# Reading a nanobody interface on a cupin-fold protein

Asp47 is the residue to find first on this target. It is an acidic side chain in a surface loop, and it invites a positively charged partner. The target is a WbuC-family cupin-fold metalloprotein from Atopomonas hussainii, and the binder is a nanobody. Every structure here is modeled, and every verdict on binding is a prediction drawn from the modeled interface, not a measurement.

Target sequence: MPVQLLEPALLAELQAQAASNPRGRQHHNLHAMDEPCHRLLVVLTSDTYIAPHAHFSASKAETLLALRGRVGLTLWSADGQVQQRVLLSPEGTLGVDVPPEQFHSLIALDAQCLIFECKAGPYVPLAEHEFAHWAPREGEAGVGEFLAAECAAFAEVLDA

Starting design: QVQLQESGGGLVQAGGSLRLSCAAAGRNFSPVFMGWFRQAPGKEREFVGTMIWRNGITYYADSVKGRFIISRDNAKNTVYLQMNSLKPEDTAVYYCAAYVTDEDTGRPAFYWGQGTQVTVSS

The two are predicted to dock like this:
């Protein structure tokens, strides 16, 4: 496998792709989908919605690092109560290691954010029970309300 | 910073229609999403609907879906709420809510309008 450098041109391209993407985000995998170790970059924009979810496989902990911009991380109980809101940034709390069965959600708190994500492979789509039942799936009714509520909550965190 | 100006509220008979507008004004900014919340007397503020600015997709609370329509004028950074088939239960102060990026810093911020009264008489 060739060495892959994460150069400024790649990062600029991902940012441009995220800006034009109707979902407001862009993934870049450094791995084949069947590899045992997944490593990827994710660009998020301020209107990106990622459905709250948890990975239930014991091997599916994931590490997230905020490489650029501020990211709002919310940790949720299984029934939808906020356990913690955390501001991730290159200058503060750099990242998080999320264990299996921990429901979590992310929003960008800058126009664009860059995240590095590492987790076990191979790729398996999230099962129905791995999505939070109290939150909308992408494209569903309720996304606008959920996103607006999280943005407002983190505006208060940032003002503290 | 950005200021939000709502207009279009008033008194209307049940079954009637009103159209609210909310214009965002300021220097060098871009909306991320804009929409409305409302607060009836003695109740908590509730979500009415929003539009994602990137793609124009709208989301509505179940209580207003099919009766209220959000539209926009991109050139004026203005969002509209067309309220049809109004019911007395729609009586509330309607607040514009906007999540807006400051293009100089790349940082979004949340803004609330001052509110406009909508009263639906039976």
């Amino acid at each position: 496998m060739p060495v892959q450098l994460l150069e400024p041109a790649l990062l600029a391209e991902l940012q441009a792709q995220a800006a034009s993407n109707p979902r407001g985000r862009q993934h870049h995998n450094l791995h084949a989908m069947d590899e045992p170790c997944h490593r990827l970059l994710v660009v998020l924009t301020s209107d990106t919605y990622i459905a709250p979810h948890a990975h239930f496989s014991a091997s599916k902990a994931e590490t997230l690092l905020a490489l650029r911009g501020r990211v709002g991380l919310t940790l949720w109980s299984a029934d939808g109560q906020v356990q913690q809101r955390v501001l991730l940034s290159p200058e503060g709390t750099l990242g998080v290691d999320v264990p299996p069965e921990q429901f979590h959600s992310l929003i960008a708190l800058d126009a664009q954010c860059l995240i590095f994500e590492c987790k076990a492979g191979p790729y398996v789509p999230l099962a129905e029970h791995e999505f939070a039942h109290w939150a909308p799936r992408e494209g569903e009714a309720g996304v606008g309300e959920f996103l607006a509520a999280e943005c407002a909550a983190f505006a208060e965190v940032l003002d503290a | 910073q950005v200021q939000l100006q709502e207009s279009g509220g008033g008194l209307v008979q049940a079954g009637g229609s009103l159209r609210l507008s909310c214009a965002a004004a300021g220097r060098n900014f871009s909306p991320v999403f804009m929409g409305w919340f409302r607060q009836a007397p003695g109740k908590e503020r509730e979500f009415v609907g929003t539009m994602i600015w990137r793609n124009g997709i709208t989301y509505y609370a179940d209580s207003v879906k099919g009766r209220f329509i959000i539209s926009r004028d991109n050139a004026k950074n203005t969002v509209y709420l067309q309220m049809n088939s109004l019911k007395p239960e729609d009586t509330a102060v309607y607040y514009c809510a906007a999540y807006v990026t400051d293009e100089d810093t790349g940082r979004p911020a949340f803004y609330w309008g001052q509110g406009t009264q909508v009263t639906v008489s039976s």

Residues are numbered sequentially along each chain, not by an antibody scheme. In the starting design, the binder's Arg54 forms a salt bridge with target Asp47. Nearby, CDR2 leans on a helix around target Gly144. Phe33 and Phe110 reach target Ala148, Cys151 and Ala152 further along, and CDR3 runs beside target residues 109 to 111. Each variant below changes the running best; try to guess the result before reading on.

## CDR2 beside the Gly144 helix

Binder Thr50 sits in CDR2 and packs on target Gly144. What does Thr50 to Asn do?

Prediction: the variant is expected to be a much stronger binder, and it becomes the running best. Asn50 still packs on Gly144 and adds a hydrogen bond to that residue's backbone. The amide side chain probably helps by satisfying a polar backbone group while keeping the contact.

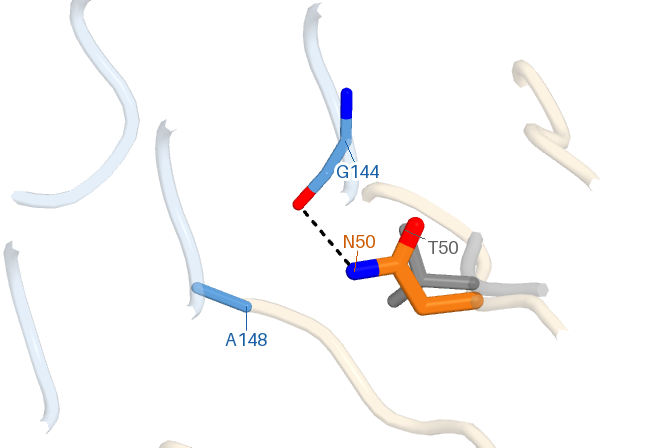
Close-up of Thr50 to Asn with target Gly144 and Ala148; the old side chain is gray, the new one orange and the target blue. These views use one predicted model apiece and draw its polar contacts as dashes; the text follows the consensus of the predictions, so the two can differ.

The next variant pairs two substitutions, Tyr59 to Gln in CDR2 and Pro108 to Ser in CDR3. Tyr59 packs on target Ala141, Val143 and Gly144; Pro108 packs on target Leu109 and Asp110. Can polar side chains replace both?

Prediction: the effect is strongly negative, and the running best stays. Gln59 hydrogen-bonds to the backbone of target Gly142 but keeps only Gly144 as a packing partner. Ser108 gains several hydrogen bonds, including one to target Ser46, while Arg54 loses packing on target Pro22, Gly24 and Asp47. Lost packing may outweigh the new polar contacts, but the pair cannot be separated.

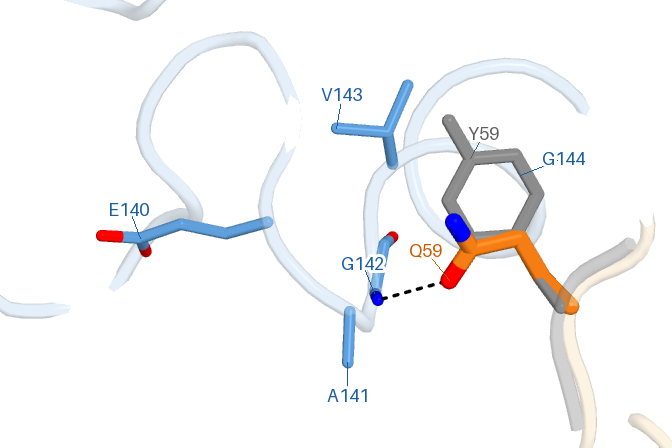
Close-up of Tyr59 to Gln with target Glu140, Ala141, Gly142, Val143 and Gly144.

Now consider two binder residues with no steady target contact: Ile57 in CDR2 and Asp102 in CDR3. Are Ile57 to Arg and Asp102 to Ser harmless together?

Prediction: this double variant is expected to hurt badly, so it is set aside. Neither new side chain finds a steady contact. The modeled pose shifts, and Arg54 loses its hydrogen bond to target Thr45 and its packing on Pro22 and Gly24. The contacts do not show which substitution is responsible.

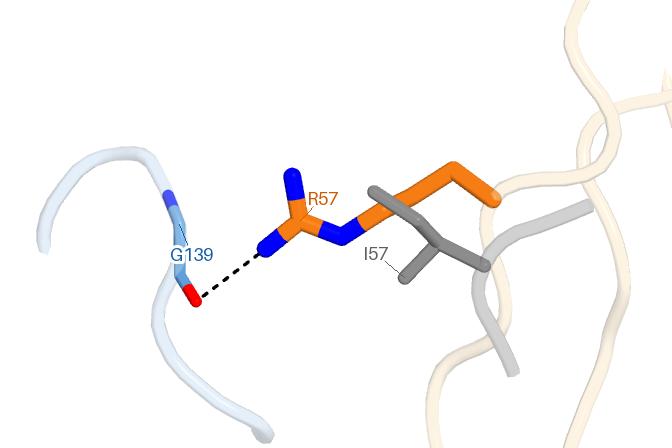
Close-up of Ile57 to Arg with target Gly139.

## CDR3 beside target residues 108 to 111

Pro108, in the binder's CDR3, packs on target Leu109 and Asp110. What if Pro108 to Leu is made alone?

Prediction: affinity rises, and this variant becomes the running best. Leu108 packs on target Ser46, Ala108, Leu109, Asp110 and Ala111, and its backbone hydrogen-bonds with the backbone of Leu109. Proline lacks the backbone N–H that other residues have, so relieving that limit, along with the wider packing, may explain the gain.

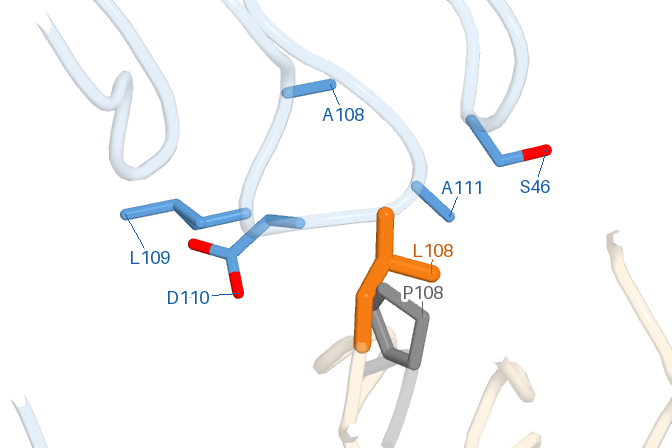
Close-up of Pro108 to Leu with target Ser46, Ala108, Leu109, Asp110 and Ala111.

## CDR2 between Gly144 and Asp47

With Leu108 in place, does position 50 still matter? Asn50 packs on target Gly144 and hydrogen-bonds to its backbone; the variant is Asn50 to Thr.

Prediction: the substitution is strongly deleterious, and the running best is unchanged. Thr50 still packs on Gly144 but makes no hydrogen bond there. Losing that polar contact is a likely cause, although packing by Val32, Phe33 and Ile52 also thins.

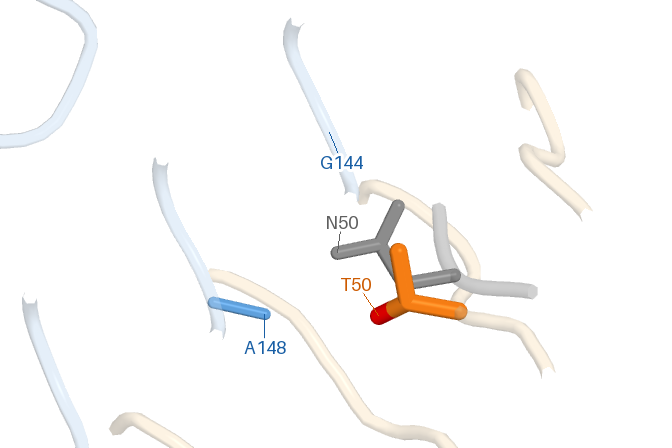
Close-up of Asn50 to Thr with target Gly144 and Ala148.

Arg54 forms a salt bridge with target Asp47 and a hydrogen bond to the backbone of target Pro22. Could an aromatic ring do its job, as in Arg54 to Phe?

Prediction: the variant is expected to be a far weaker binder, and Arg54 stays. Phe54 packs on Asp47 but has no charge to offer it. An unpaired acid against a nonpolar ring is probably a poor exchange.

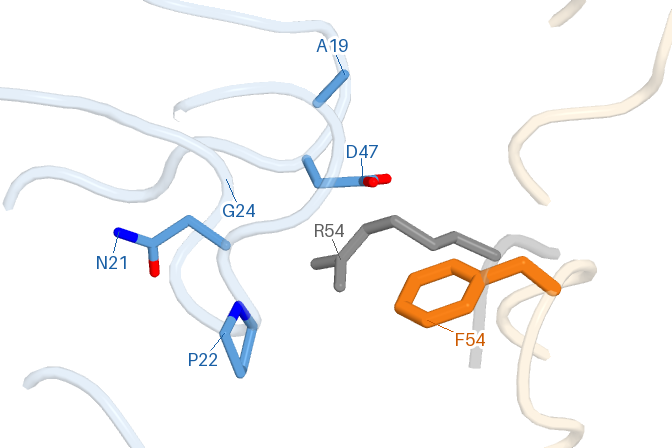
Close-up of Arg54 to Phe with target Ala19, Asn21, Pro22, Gly24 and Asp47.

Suppose Asn50 to Thr comes together with Ile57 to Arg. Asn50 has the Gly144 contacts described above, and Ile57 has no steady contact. Can an arginine at 57 offset the change at 50?

Prediction: the pair is expected to hurt greatly, leaving the running best in place. Thr50 again lacks the hydrogen bond, and Arg57 makes only marginal contact with target Gly139 and Glu140. Asn50 to Thr is already very unfavorable alone, so the pair offers no sign of a rescue.

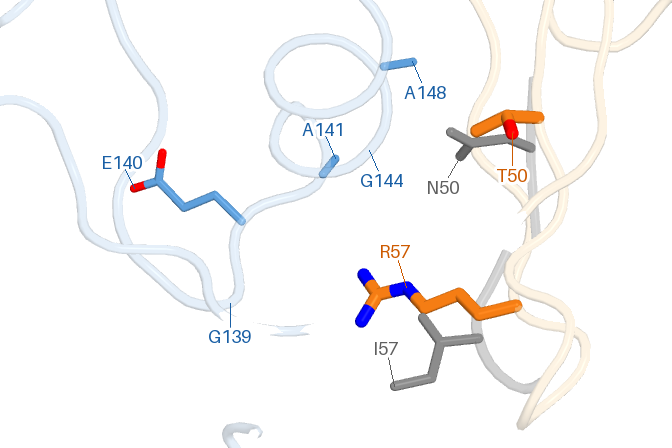
Close-up of Asn50 to Thr and Ile57 to Arg with target Gly139, Glu140, Ala141, Gly144 and Ala148.

## CDR3 from Gly106 to Phe110

Leu108 spreads over target Ser46 and residues 108 to 111, while its neighbor Ala109 has no steady target contact. What follows from Leu108 to Asn with Ala109 to Ser?

Prediction: the combination is beneficial, and it becomes the running best. Asn108 hydrogen-bonds to target Ser46 and to the backbone of target Ala108, and keeps the backbone pairing with Leu109. The binder's Thr101 also gains a hydrogen bond to Ser46. A polar side chain seems to suit these polar groups, though the share owed to Ser109, which makes no steady contact, is unknown.

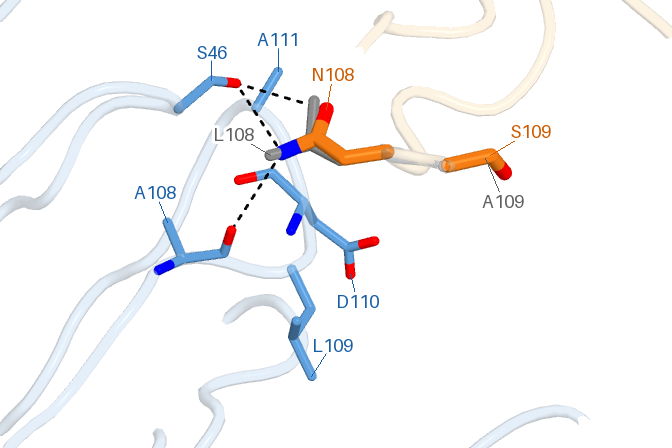
Close-up of Leu108 to Asn and Ala109 to Ser with target Ser46, Ala108, Leu109, Asp110 and Ala111.

Gly106 pairs with target Ala111 backbone to backbone, and Asn55 in CDR2 has no steady contact. Do Asn55 to Asp and Gly106 to Asn change much?

Prediction: the two together are neutral, and the running best is kept. Asn106 preserves the backbone hydrogen bond with Ala111, and Asp55 still touches nothing steadily. An unchanged set of contacts fits an unchanged outcome.

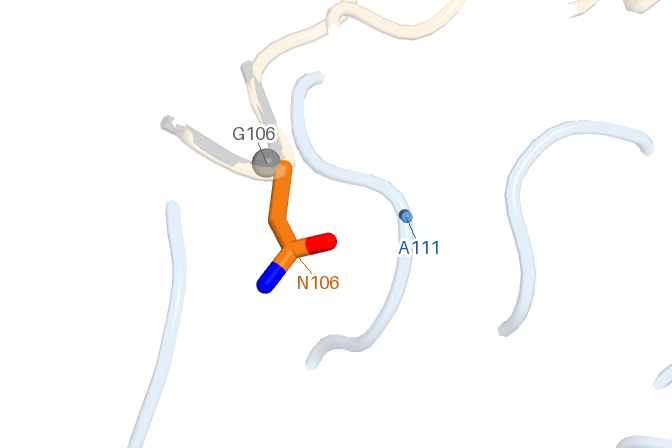
Close-up of Gly106 to Asn with target Ala111.

Phe110 packs on target Cys151 and Ala152. Would a long, charged side chain work there, as in Phe110 to Arg?

Prediction: affinity falls sharply, so Phe110 remains. Arg110 hydrogen-bonds to the backbone of target Ala148 and packs on Ala152, but loses Cys151. Placing a charge against small, largely nonpolar side chains is the likely cost.

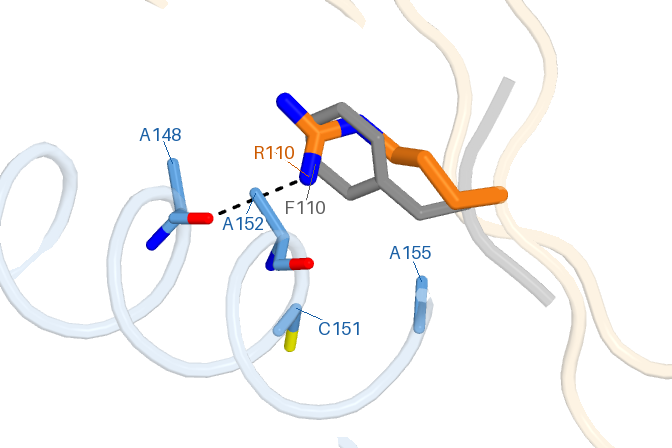
Close-up of Phe110 to Arg with target Ala148, Cys151, Ala152 and Ala155.

Gly106 to Asn can also be tried alone. Gly106 touches the target through its backbone pairing with Ala111; does the added side chain matter?

Prediction: binding is expected to stay about the same, and the running best does not change. The pairing with Ala111 survives, which is reasonable for a contact made by backbone rather than side chain.

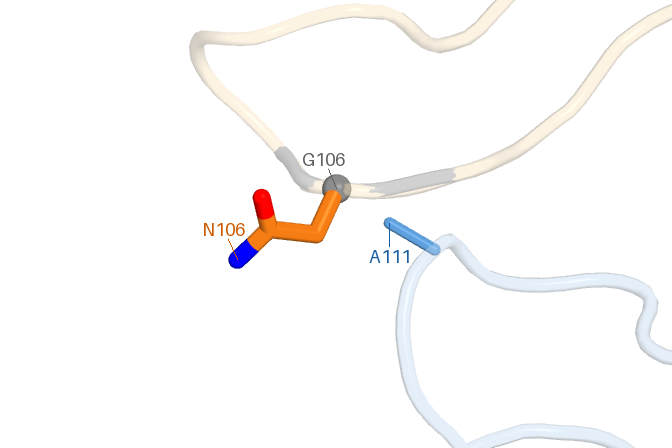
Close-up of Gly106 to Asn as a single substitution, with target Ala111.

## CDR1 over Ser46 and Asp47

Val32 packs on target Ser46 and Asp47. Is Val32 to Leu, a swap of one nonpolar side chain for a slightly larger one, a safe step?

Prediction: the substitution is highly deleterious, and Val32 is retained. Leu32 packs on Ser46 but no longer on Asp47, and Thr101 loses its hydrogen bond to Ser46. The extra bulk may disturb a close fit.

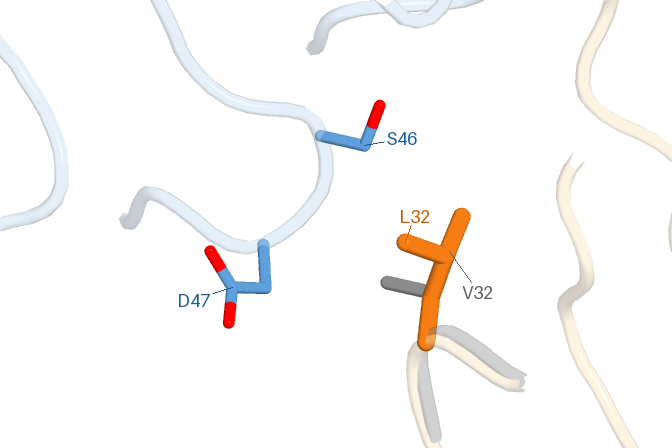
Close-up of Val32 to Leu with target Ser46 and Asp47.

## The outer edge of CDR2

Asn55 has no steady contact, yet it sits near the target loop at residues 19 to 22. Does Asn55 to Trp turn that space into affinity?

Prediction: the effect is neutral, and the running best holds. Trp55 packs on target Ser20, Asn21 and Pro22, and Arg54 gains contacts with Ala19 and Thr45. The contacts do not explain why this brings no expected gain.

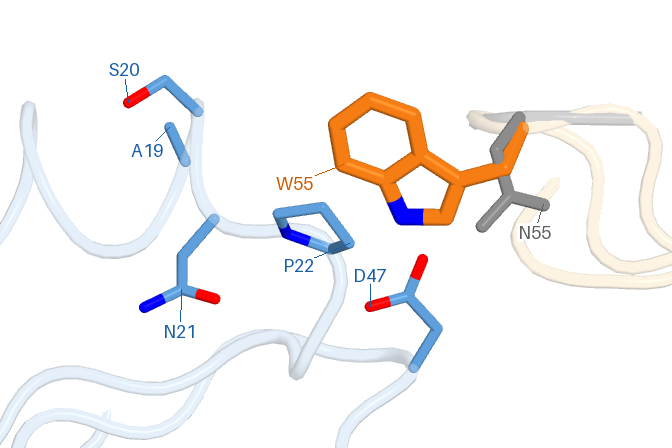
Close-up of Asn55 to Trp with target Ala19, Ser20, Asn21, Pro22 and Asp47.

Next come Arg54 to Leu and Tyr59 to Glu together. Arg54 holds target Asp47 by a salt bridge and hydrogen-bonds to the backbone of Asn21 and Pro22; Tyr59 packs on target Ala141, Val143 and Gly144. What remains?

Prediction: the double variant is expected to be a much weaker binder, and it is not carried forward. Leu54 makes only slight contact with Asp47, while Glu59 hydrogen-bonds to the backbone of target residues 142 to 145. Loss of the charge pair is a plausible cause, but the share of each substitution is unresolved.

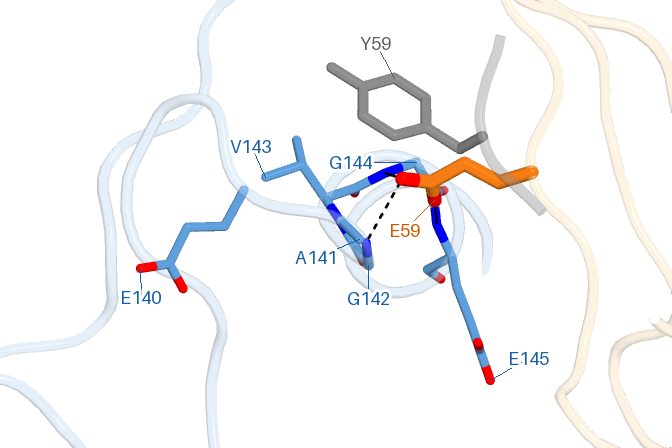
Close-up of Tyr59 to Glu with target Glu140, Ala141, Gly142, Val143, Gly144 and Glu145.

## The aromatic patch and its neighbors

Arg107 packs on target Arg70 despite the like charges, and Phe110 packs on target Cys151 and Ala152. How do Arg107 to Lys and Phe110 to Val fare together?

Prediction: the pair is expected to hurt, and the running best stands. Lys107 keeps the same contact with Arg70, charge clash included. Val110 packs on Cys151 and Ala155 but not Ala152. The smaller side chain at 110 may fill the patch less well, though the pair leaves this unproven.

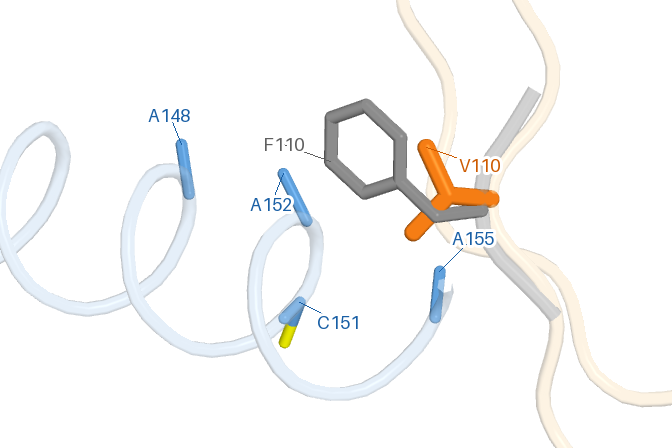
Close-up of Phe110 to Val with target Ala148, Cys151, Ala152 and Ala155.

Phe33, in CDR1, packs on target Leu147, Ala148 and Cys151. Can a small polar residue take over, as in Phe33 to Asn?

Prediction: the predicted effect is negative, so Phe33 is kept. Asn33 has only a faint contact with Cys151. A polar side chain in place of a large aromatic one likely gives up nonpolar packing.

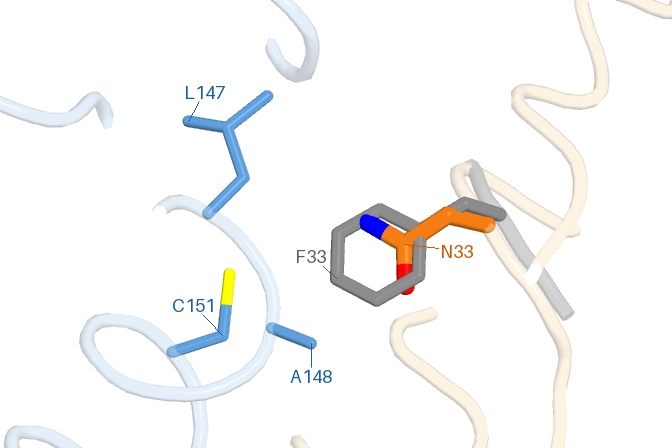
Close-up of Phe33 to Asn with target Leu147, Ala148 and Cys151.

Tyr99 packs on target Cys151 and hydrogen-bonds to the backbone of target Ala108; Arg107 packs on target Arg70. What becomes of the site with Tyr99 to Leu and Arg107 to Pro?

Prediction: binding is expected to suffer severely, and the running best is unchanged. The model does not settle on a reliable placement for this variant, so its new contacts cannot be read. Leucine cannot make the tyrosine's side-chain hydrogen bond, but the contribution of each substitution stays open.

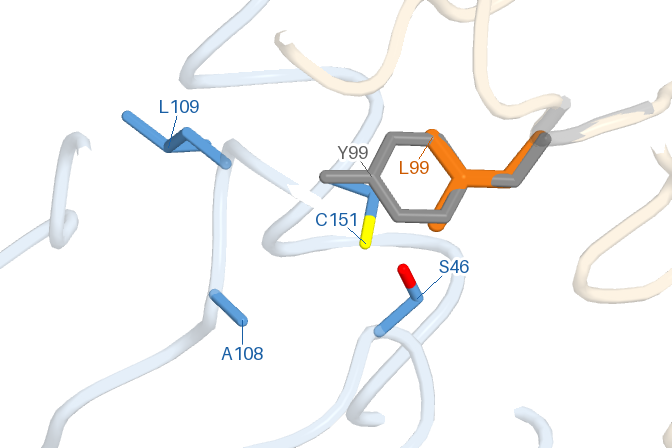
Close-up of Tyr99 to Leu, with the variant laid onto the earlier design's pose and target Ser46, Ala108, Leu109 and Cys151 drawn.

## The whole interface

The overall best is the variant with Asn108 and Ser109, which also carries Asn50. It is expected to bind far more strongly than the starting design.

Final design: QVQLQESGGGLVQAGGSLRLSCAAAGRNFSPVFMGWFRQAPGKEREFVGNMIWRNGITYYADSVKGRFIISRDNAKNTVYLQMNSLKPEDTAVYYCAAYVTDEDTGRNSFYWGQGTQVTVSS

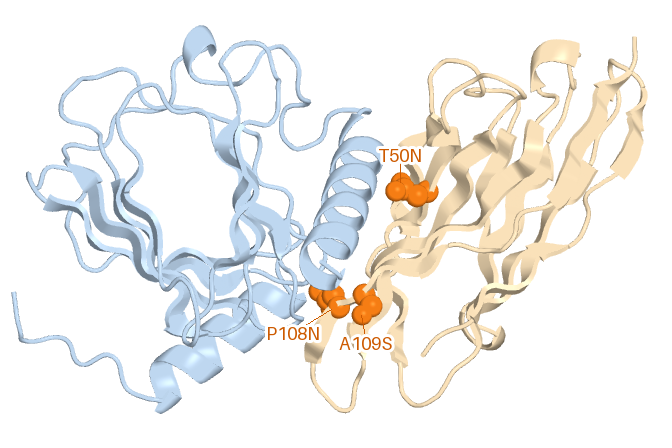
The whole final complex, target pale blue and binder pale orange, with side chains that differ from the start as orange spheres.

## What this target wants from a binder

The predictions favor a hydrogen-bonding side chain at position 50: Asn beats Thr in both direct comparisons, beside target Gly144. At 54 they favor Arg, whose positive charge answers target Asp47; Phe alone is strongly unfavorable, and Leu fails only as part of a pair.

Against the helix at target residues 147 to 152, they favor aromatic side chains. Phe33 outperforms Asn, and Phe110 greatly outperforms Arg; Val at 110 is less certain because Lys107 came with it. At 32, compact Val is preferred to Leu.

At 108, Leu improves on Pro, and Asn improves on Leu when paired with Ser109. Ser108 appears only alongside Gln59, so it is not ruled out. Tyr59, Tyr99 and Arg107 are best kept for now, since changes there were tried only in pairs, all unfavorable. Ile57 and Asp102 also call for caution, even without steady contacts.

Positions 55 and 106 look tolerant, and Trp55 shows that added contact need not bring added affinity. Above all, the predictions advise against removing the charge facing Asp47, putting a charge into the aromatic patch, or trading well-placed packing for hydrogen bonds alone.